An arginine projecting from a β-strand, close to a group of phenylalanines, marked the site on the target, a radical SAM core domain-containing protein from a Verrucomicrobiota bacterium. The binder was a 66-residue miniprotein. All structures and changes in binding described here came from computational assessment of predicted interfaces, not from measurement.

Target sequence: MRQSRARAHIENVIYKLRAGIPSLTLRTTFIVGFPGETDAEFANLLEFIRRTRFERLGIFKYSQEGGSRAAKMPGQISAKIKNARYRAAMSVQQQIAHEITREKVGTELKLLVDQPHIARSEGDAPDVDAGVVLSKAAPVGQFIWRRITGSRGYDLLA

Starting binder: SDFELEYTGPDGRRAPLREAPGIPAAVADAELRRLFRALRPESRAPFPELVAEDPDGNEITIRPRN

Co-folded model of the target and the binder:
Amino acid sequence: MRQSRARAHIENVIYKLRAGIPSLTLRTTFIVGFPGETDAEFANLLEFIRRTRFERLGIFKYSQEGGSRAAKMPGQISAKIKNARYRAAMSVQQQIAHEITREKVGTELKLLVDQPHIARSEGDAPDVDAGVVLSKAAPVGQFIWRRITGSRGYDLLA
Amino acid sequence: SDFELEYTGPDGRRAPLREAPGIPAAVADAELRRLFRALRPESRAPFPELVAEDPDGNEITIRPRN
Repeated sequence: MRQSRARAHIENVIYKLRAGIPSLTLRTTFIVGFPGETDAEFANLLEFIRRTRFERLGIFKYSQEGGSRAAKMPGQISAKIKNARYRAAMSVQQQIAHEITREKVGTELKLLVDQPHIARSEGDAPDVDAGVVLSKAAPVGQFIWRRITGSRGYDLLA
Repeated sequence: SDFELEYTGPDGRRAPLREAPGIPAAVADAELRRLFRALRPESRAPFPELVAEDPDGNEITIRPRN
């Protein structure tokens, strides 16, 4: 109940921020496998990630430290479960990153040219800037605006 | 409230939240403060720090207060 209410409120904050700031990038981190974390709580975390669609997300496995208050908590989570939860959360985020990339098709993006046919978008891609393959060569080291014409995996075509 | 709000410009200069680009002053001041007062930390794991960044590099950091 408390977690659901907090997430509902933060979702509304995120909605307001996205409405007020065009091309907003949201980034955050989550710890998985914190002592006492249940399957239901983890499933709710995945759904929150899916609904929020963070542009950048880090997932960390809880690491038990001797003498810490958390290390003495009941409900310690096995390494096997922490690894499974890490992989599941990363898989969800990779799918979101892929969807966000595909949504760029048909838009114009500001690109930094790395090589005559290779550019990067600024800061919109999860964890790493999206790669952009340019059909026409562009001046290395310059910012340009190009319409995105397609996608291939995590890369965009322009 | 349960959360701290921090606004940082692209040059590292701090400013009040109501001066953040792209947020109407009435919305940022009244509705955001109301929503943040209603937030509660997650019960077990630390509530994550959230960062919202615009294309110009302005950031709003939402950090739980403990």

That arginine was target R27. In the starting model, binder strand 3 paired with its strand through the backbones of V51 and E53, while binder E53 and E59 formed salt bridges to it. Binder helix 1 lay against the target helix bearing I10 and V13, and the following loop reached target F30 and F34. Below, residues belong to the binder unless assigned to the target, and the parent sequence means the best design at the time.

The first variant combined P21I, G22S and L50F. Loop residues P21 and G22 had no steady target contact, whereas L50, in strand 3, rested against target F54. The variant ranked worse and was dropped. It could not be placed confidently on the target. A phenylalanine may have crowded the leucine's space, although replacing proline and glycine could also have reshaped the loop.

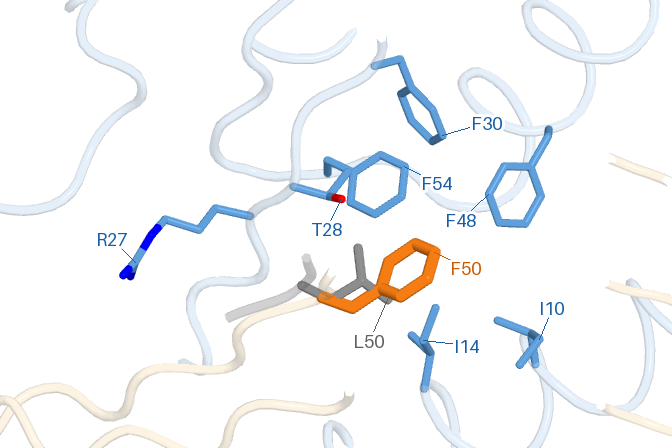
L50F near target F30, F48 and F54, with the old side chain gray, the new one orange and target residues blue. Throughout, dashed lines are the polar contacts of just the one model drawn; a bond that most other predictions lack is treated as absent in the text.

A26L changed a helix 1 alanine that made no consistent contact with the target. This variant outperformed the starting design in silico and became the parent sequence. The leucine just grazed target L17. Its longer side chain may have extended the hydrophobic edge of the interface, though so light a contact is only a partial explanation.

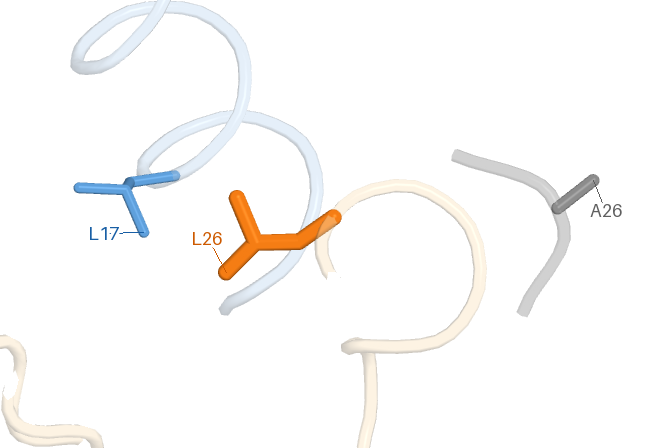
A26L beside target L17, with the old binder laid onto the new pose.

Next came R44N with E53W. Loop residue R44 had lain against target G36, hydrogen-bonded to its backbone and formed a salt bridge with target E41. E53 had paired with the target T25 backbone and bridged to target R27. The variant ranked far worse and was discarded. No reliable binding arrangement emerged. Asparagine lacks the arginine's reach and charge, and tryptophan may have been too bulky beside the paired strands, so either replacement could have been responsible.

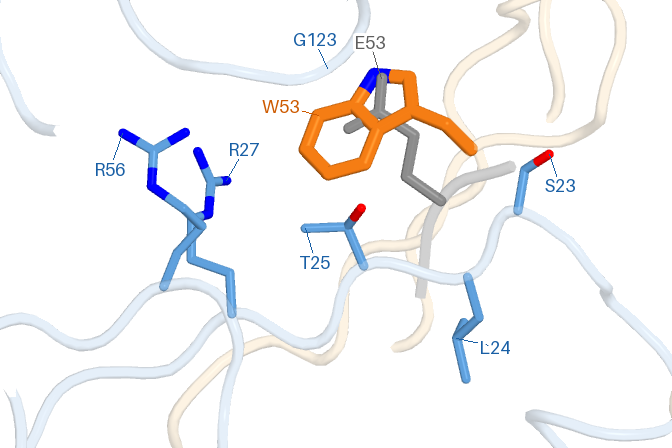
E53W with target T25, R27 and R56.

F47M replaced a loop phenylalanine that had no lasting target contact. The ranking was essentially unchanged, and the parent sequence stayed. Methionine found no partner either. Elsewhere, R44 gained contacts with target F34 and M73, and A52 lost target L24. The ring at position 47 seemed dispensable.

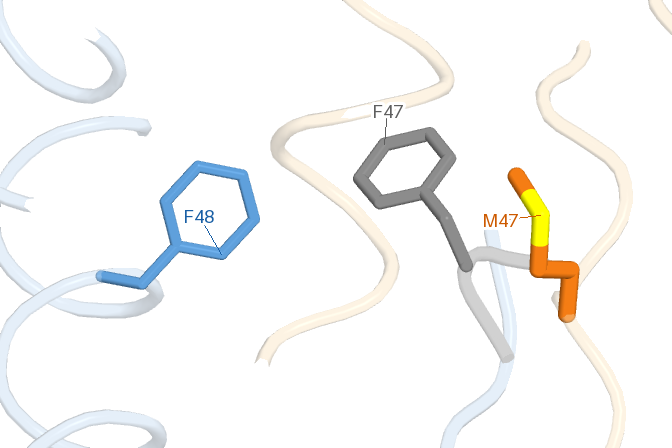
F47M shown with target F48.

Another variant carried D29W, E53W and D54N. D29, in helix 1, had formed a salt bridge with target K16. In strand 3, E53 had engaged target T25 and R27, and D54 had brushed target I21. The result was expected to be a much weaker binder and was set aside. Its placement was uncertain. E53W had now appeared in two large losses, which suggested that tryptophan fitted poorly there, although neither variant isolated it.

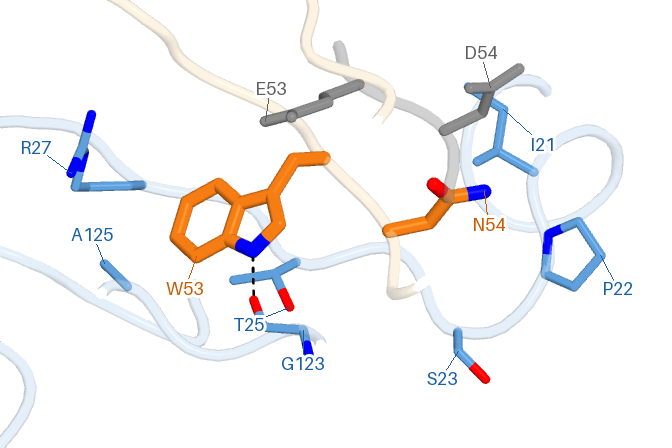
E53W and D54N near target I21, T25 and R27.

V51K altered the strand 3 valine that shared backbone hydrogen bonding with target R27 and also leaned against that residue. On its own, this replacement ranked far worse and was rejected. No dependable complex was predicted. Lysine would put a positive charge directly against the arginine and remove a β-branched side chain that favors strand geometry, and either effect could have disturbed the pairing.

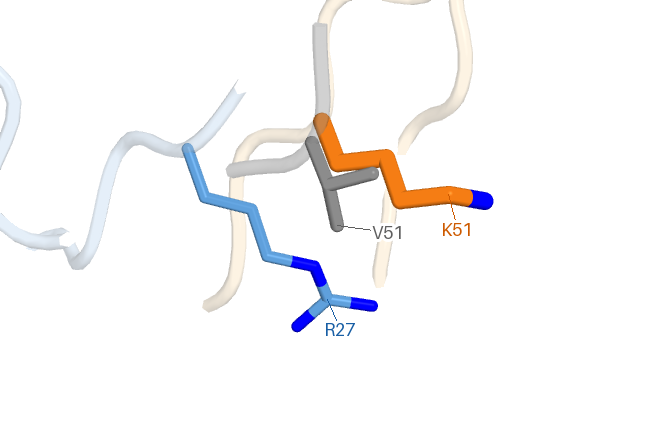
V51K next to target R27.

P21K, L50I and P55A were tried together. P21 had no regular partner, L50 touched target F54, and loop residue P55 sat against target S23. The variant ranked about level with the parent sequence and was not kept. K21 found no partner, I50 still reached target F54, A55 only skimmed target S23, and A52 lost target L24. Position 50 apparently accepted another aliphatic side chain of the same size.

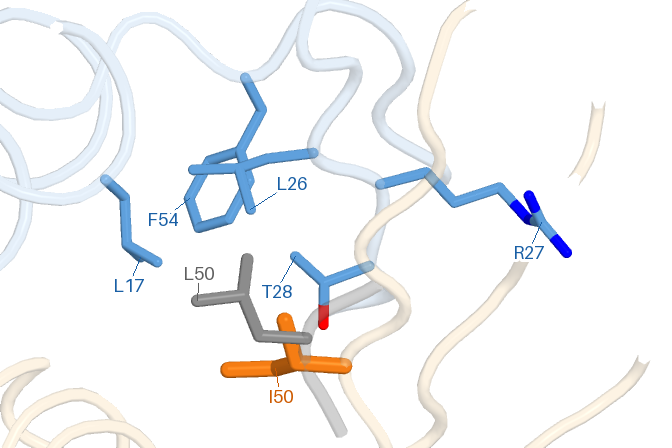
L50I among target L26, T28 and F54.

P48F and P55A replaced the loop prolines that had contacted target F30 and S23, respectively. Again the ranking hardly moved, and neither replacement was retained. Binder F48 lay against target T29, and A55 lightly touched target P22 and S23. Packing was lost between L35 and target H9 and between R44 and target G36. Neither proline appeared essential.

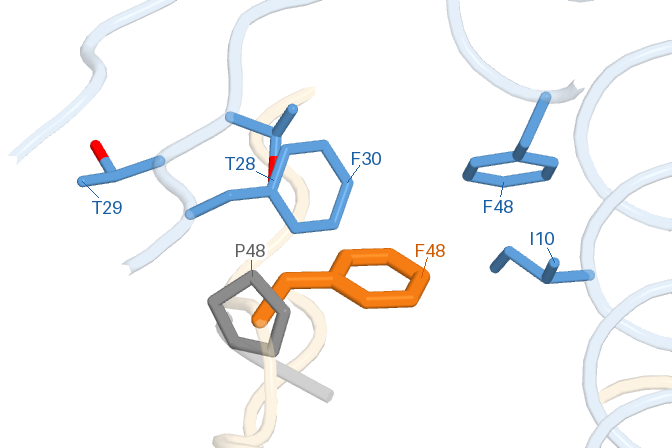
P48F near target T29 and F30.

L39Y, P48Y and L50V changed residues at hydrophobic contacts: helix residue L39 with target I10, P48 with target F30, and L50 with target F54. This combination underperformed severely in silico and was dropped. It had no trustworthy position on the target. The tyrosines may have been hard to accommodate together, or valine too short to fill the leucine's place, but the effects could not be separated.

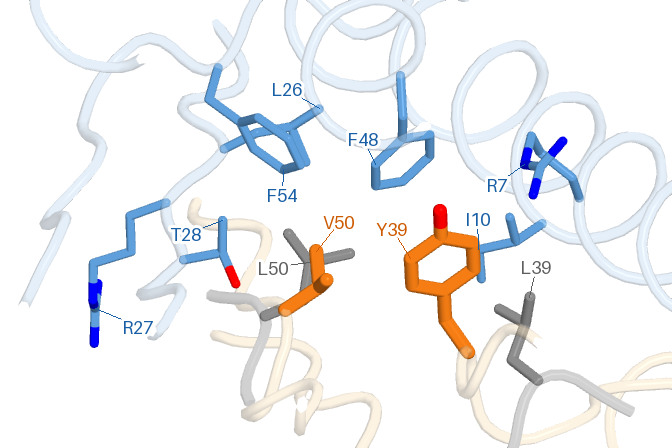
L50V and L39Y with target I10, F48 and F54.

A52L enlarged a strand 3 alanine that had sat against target L24. The variant ranked about the same, leaving the parent sequence in place. The leucine reached target L17 and L26 instead, and the binder shifted on the target. V27 met target L17, L35 exchanged target H9 for target I10 and I14, and L32 lost target V13. The extra bulk seemed to redistribute the packing without improving it overall.

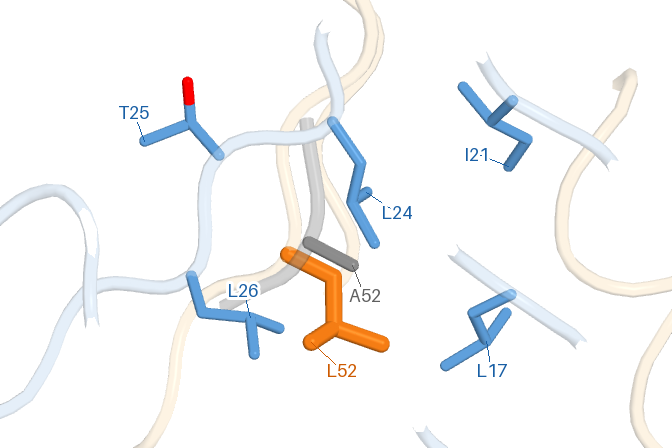
A52L among target L17, L24 and L26.

The next replacements were R44K, P55I and E59Y. R44 had held target G36 and E41, P55 had touched target S23, and E59, in strand 4, had bridged to target R27. The variant was expected to be a weaker binder and was not kept. K44 lay on target F34 without the arginine's polar bonds, I55 kept target S23, and Y59 had no steady partner. Helix 1 gained contacts with target H9 and I10, while A52 lost target L24. The missing polar bonds plausibly outweighed the added packing. Although lysine keeps arginine's charge, it lacks the broad guanidinium group that can engage several acceptors at once.

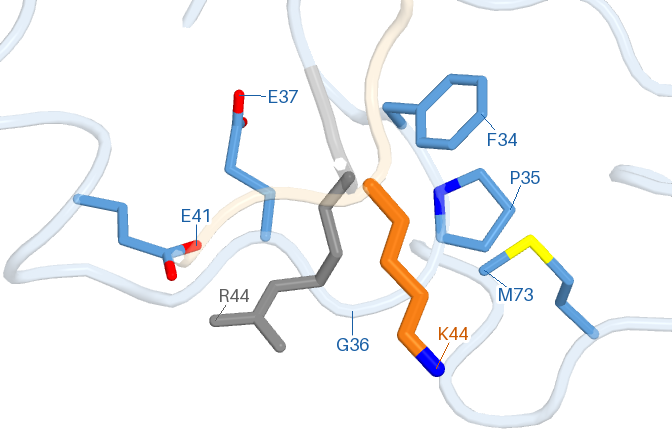
R44K beside target F34, G36 and E41.

P48L, L50E and V51K affected the stretch that contacted target F30, F54 and R27, in that order. The variant ranked far worse than the parent sequence and was discarded, with no confidently modelled complex. V51K had already caused a large loss alone. Burying a glutamate near target F54 would probably be costly too, but this result could not establish that.

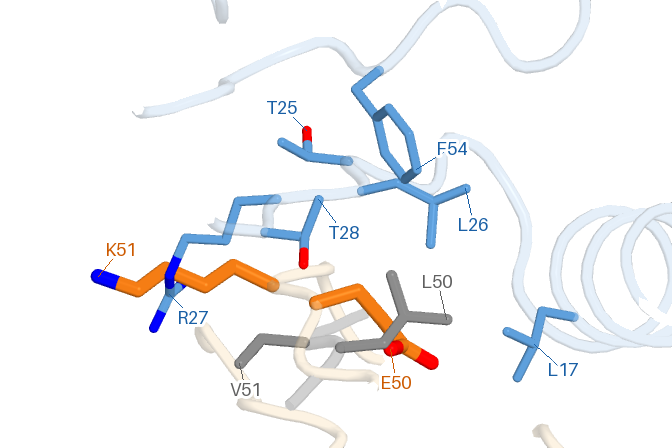
L50E and V51K near target R27 and F54, with the variant laid onto the earlier design's pose.

Another set comprised R44E, L50R and E59D. R44 and E59 had formed salt bridges with target E41 and R27, respectively, and L50 had rested on target F54. A much weaker binder was predicted, so the parent sequence stood. The variant had no clear binding position. Glutamate at 44 would be likely to repel target E41, arginine at 50 would bring charge into a hydrophobic patch, and the shorter aspartate might not reach target R27. Any of these could have contributed.

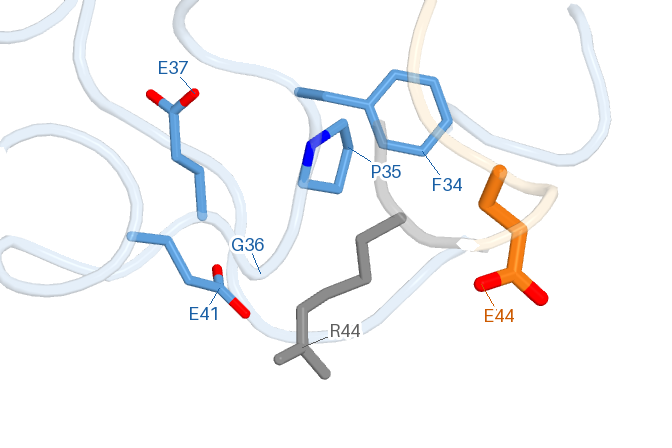
R44E near target G36, E37 and E41, with the variant laid onto the earlier design's pose.

L39Y, R44L and E53T followed. L39 had touched target I10, R44 had bonded to target G36 and E41, and E53 had engaged target T25 and R27. This variant underperformed in silico and was left behind. Y39 lay against target A6 and L44 against target M73, while T53 kept the backbone bond to target T25 but had no salt bridge. L50 gained target I14, and L35 lost target V13. Every variant lacking R44 had fared poorly, making its loss a reasonable suspect, though other replacements always accompanied it.

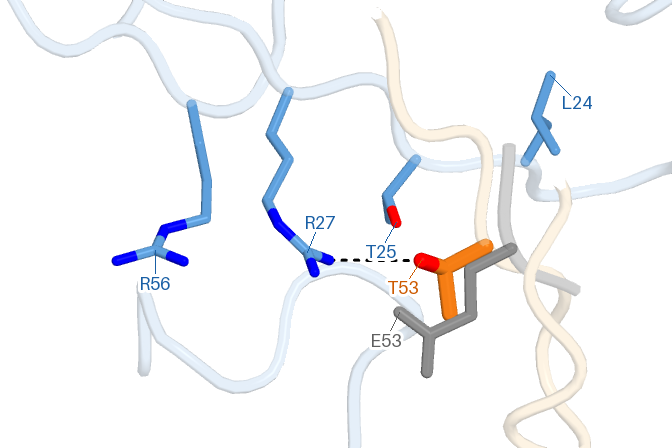
E53T with target T25, R27 and R56.

L26F, L35N and A45M made up the next variant. L26 had grazed target L17, loop residue A45 had skimmed target F34, and L35, in helix 1, had nestled against target H9, N12 and V13. It ranked far worse and was not carried forward. No convincing placement was found. A polar asparagine on the helix's hydrophobic contact face was a plausible cause, although the larger side chains at 26 and 45 might also have interfered.

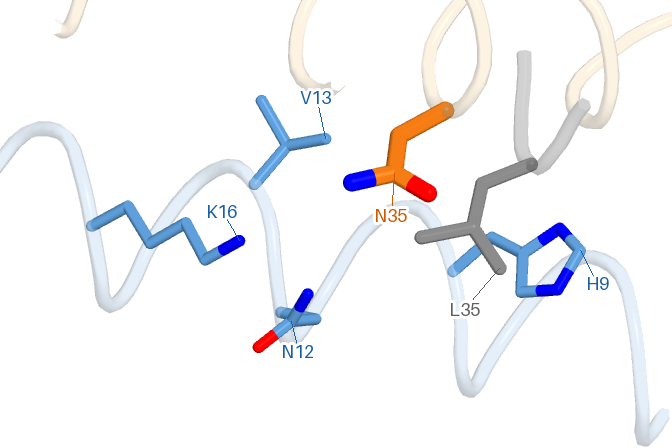
L35N facing target H9, N12, V13 and K16.

D29K, E53R and D56A replaced three acidic residues. D29 had bridged to target K16, E53 had bonded to target T25 and R27, and loop residue D56 had no steady contact. The variant ranked better and became the parent sequence. K29 and A56 had no regular partners, and R53 kept the backbone bond to target T25 despite lying near the like charge of target R27. The binder also shifted: E31 met target L17, R34 met target V13, and L35 left target H9 and V13 for target I14, while L32 lost target V13. The salt bridges from 29 and 53 were evidently dispensable here. Reseating the helix may have more than repaid their loss, but no single replacement could be credited.

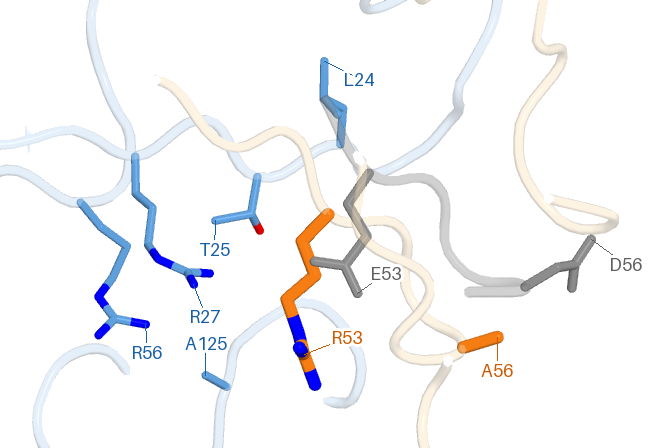
E53R and D56A near target T25, R27 and R56.

L39V was then paired with E49K. In the new parent sequence, L39 lay against target F30 and F48, and loop residue E49 made a backbone hydrogen bond to target T28. The variant was expected to be a weaker binder and was dropped. K49 preserved that bond, but V39 touched target I10 instead of the rings. The newly gained contacts of E31, R34 and L35 disappeared, as E31 bridged to target K16 and L35 returned to target V13. Valine may have been too short to hold the helix against the phenylalanines, although the charge reversal at 49 could also have mattered.

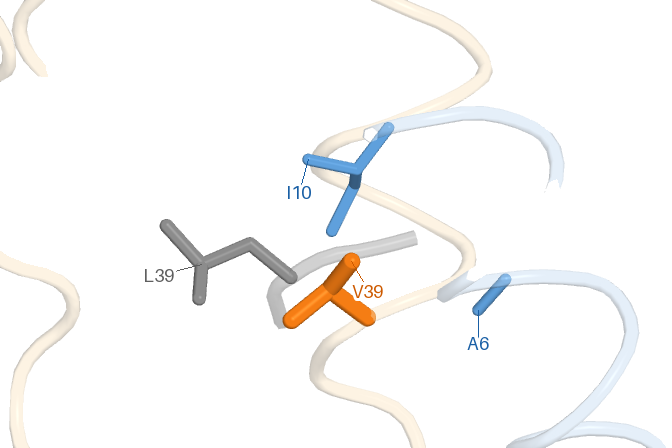
L39V near target A6 and I10, with the old binder laid onto the new pose.

E42I and A45G changed the end of helix 1 and the following loop. E42 had formed a salt bridge with target R7 and leaned on target N44 and F48, while A45 had contacted target I31 and F34. This variant outperformed the parent sequence in silico and took its place. I42 rested on target F48, G45 only brushed target F34, and P48 lost target T29. Isoleucine probably suited the aromatic surface better than a carboxylate did, and glycine may have eased the turn of the loop. Their separate contributions remained unknown.

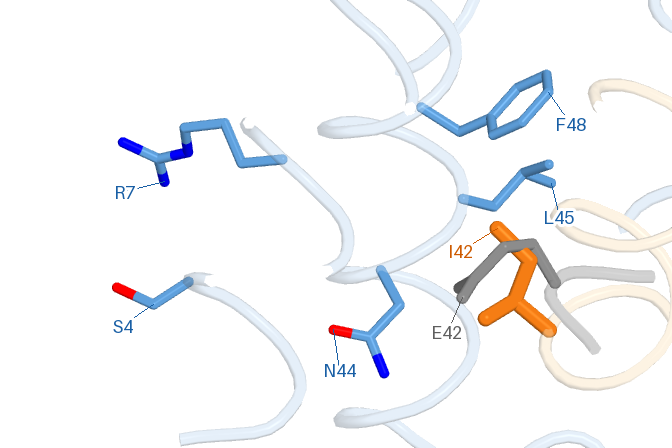
E42I with target R7, N44, L45 and F48.

G22A, S43A and F47M all fell in loops. S43 had lightly touched target F30, whereas G22 and F47 had no consistent partners. The variant ranked better, and all three replacements were kept. None of the new residues made a steady target contact, so the contacts did not explain the gain. The alanines might have favored the bound backbone shape, and F47M alone had been neutral in an earlier parent sequence.

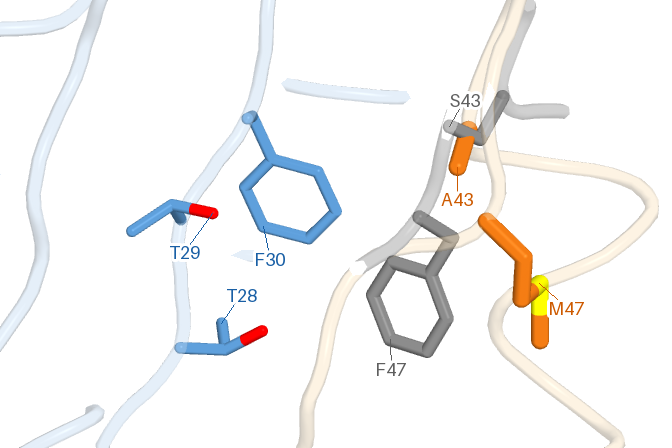
S43A and F47M near target T28, T29 and F30.

That variant was the best overall, ranking far better than the starting design, with a confidently predicted interface. It carried G22A, A26L, D29K, E42I, S43A, A45G, F47M, E53R and D56A.

Final binder: SDFELEYTGPDGRRAPLREAPAIPALVAKAELRRLFRALRPIARGPMPELVARDPAGNEITIRPRN

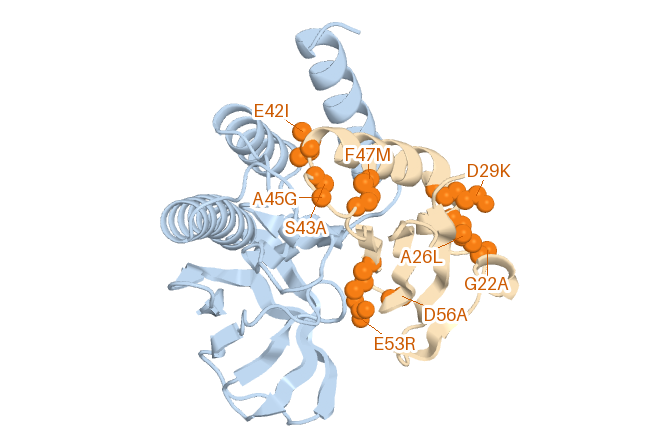
The final complex, with the target pale blue, the binder pale orange and side chains that differ from the start as orange spheres.

Against this target, the predictions favored a paired strand beside a helix with a hydrophobic face. On the strand and its approach, positions 49, 51 and 53 made backbone hydrogen bonds with target T28, R27 and T25. Valine suited position 51, and leucine or isoleucine suited position 50, against target F54. Position 53 did not need to be acidic, while E59 retained a salt bridge to target R27. On the helix, the favored side chains were aliphatic: leucine at 26, leucine at 35 against target V13, I14 and F48, leucine at 39 against target F30 and F48, and isoleucine at 42 against target N44, L45 and F48. In the loop, the preferred designs all kept arginine at 44, reaching target G36 and E41.

The clearest thing to avoid was lysine at 51. With less certainty, because they came in combinations, the predictions also disfavored tryptophan at 53, charged residues, phenylalanine or valine at 50, asparagine at 35, valine or tyrosine at 39, and the tested replacements of R44 and E59.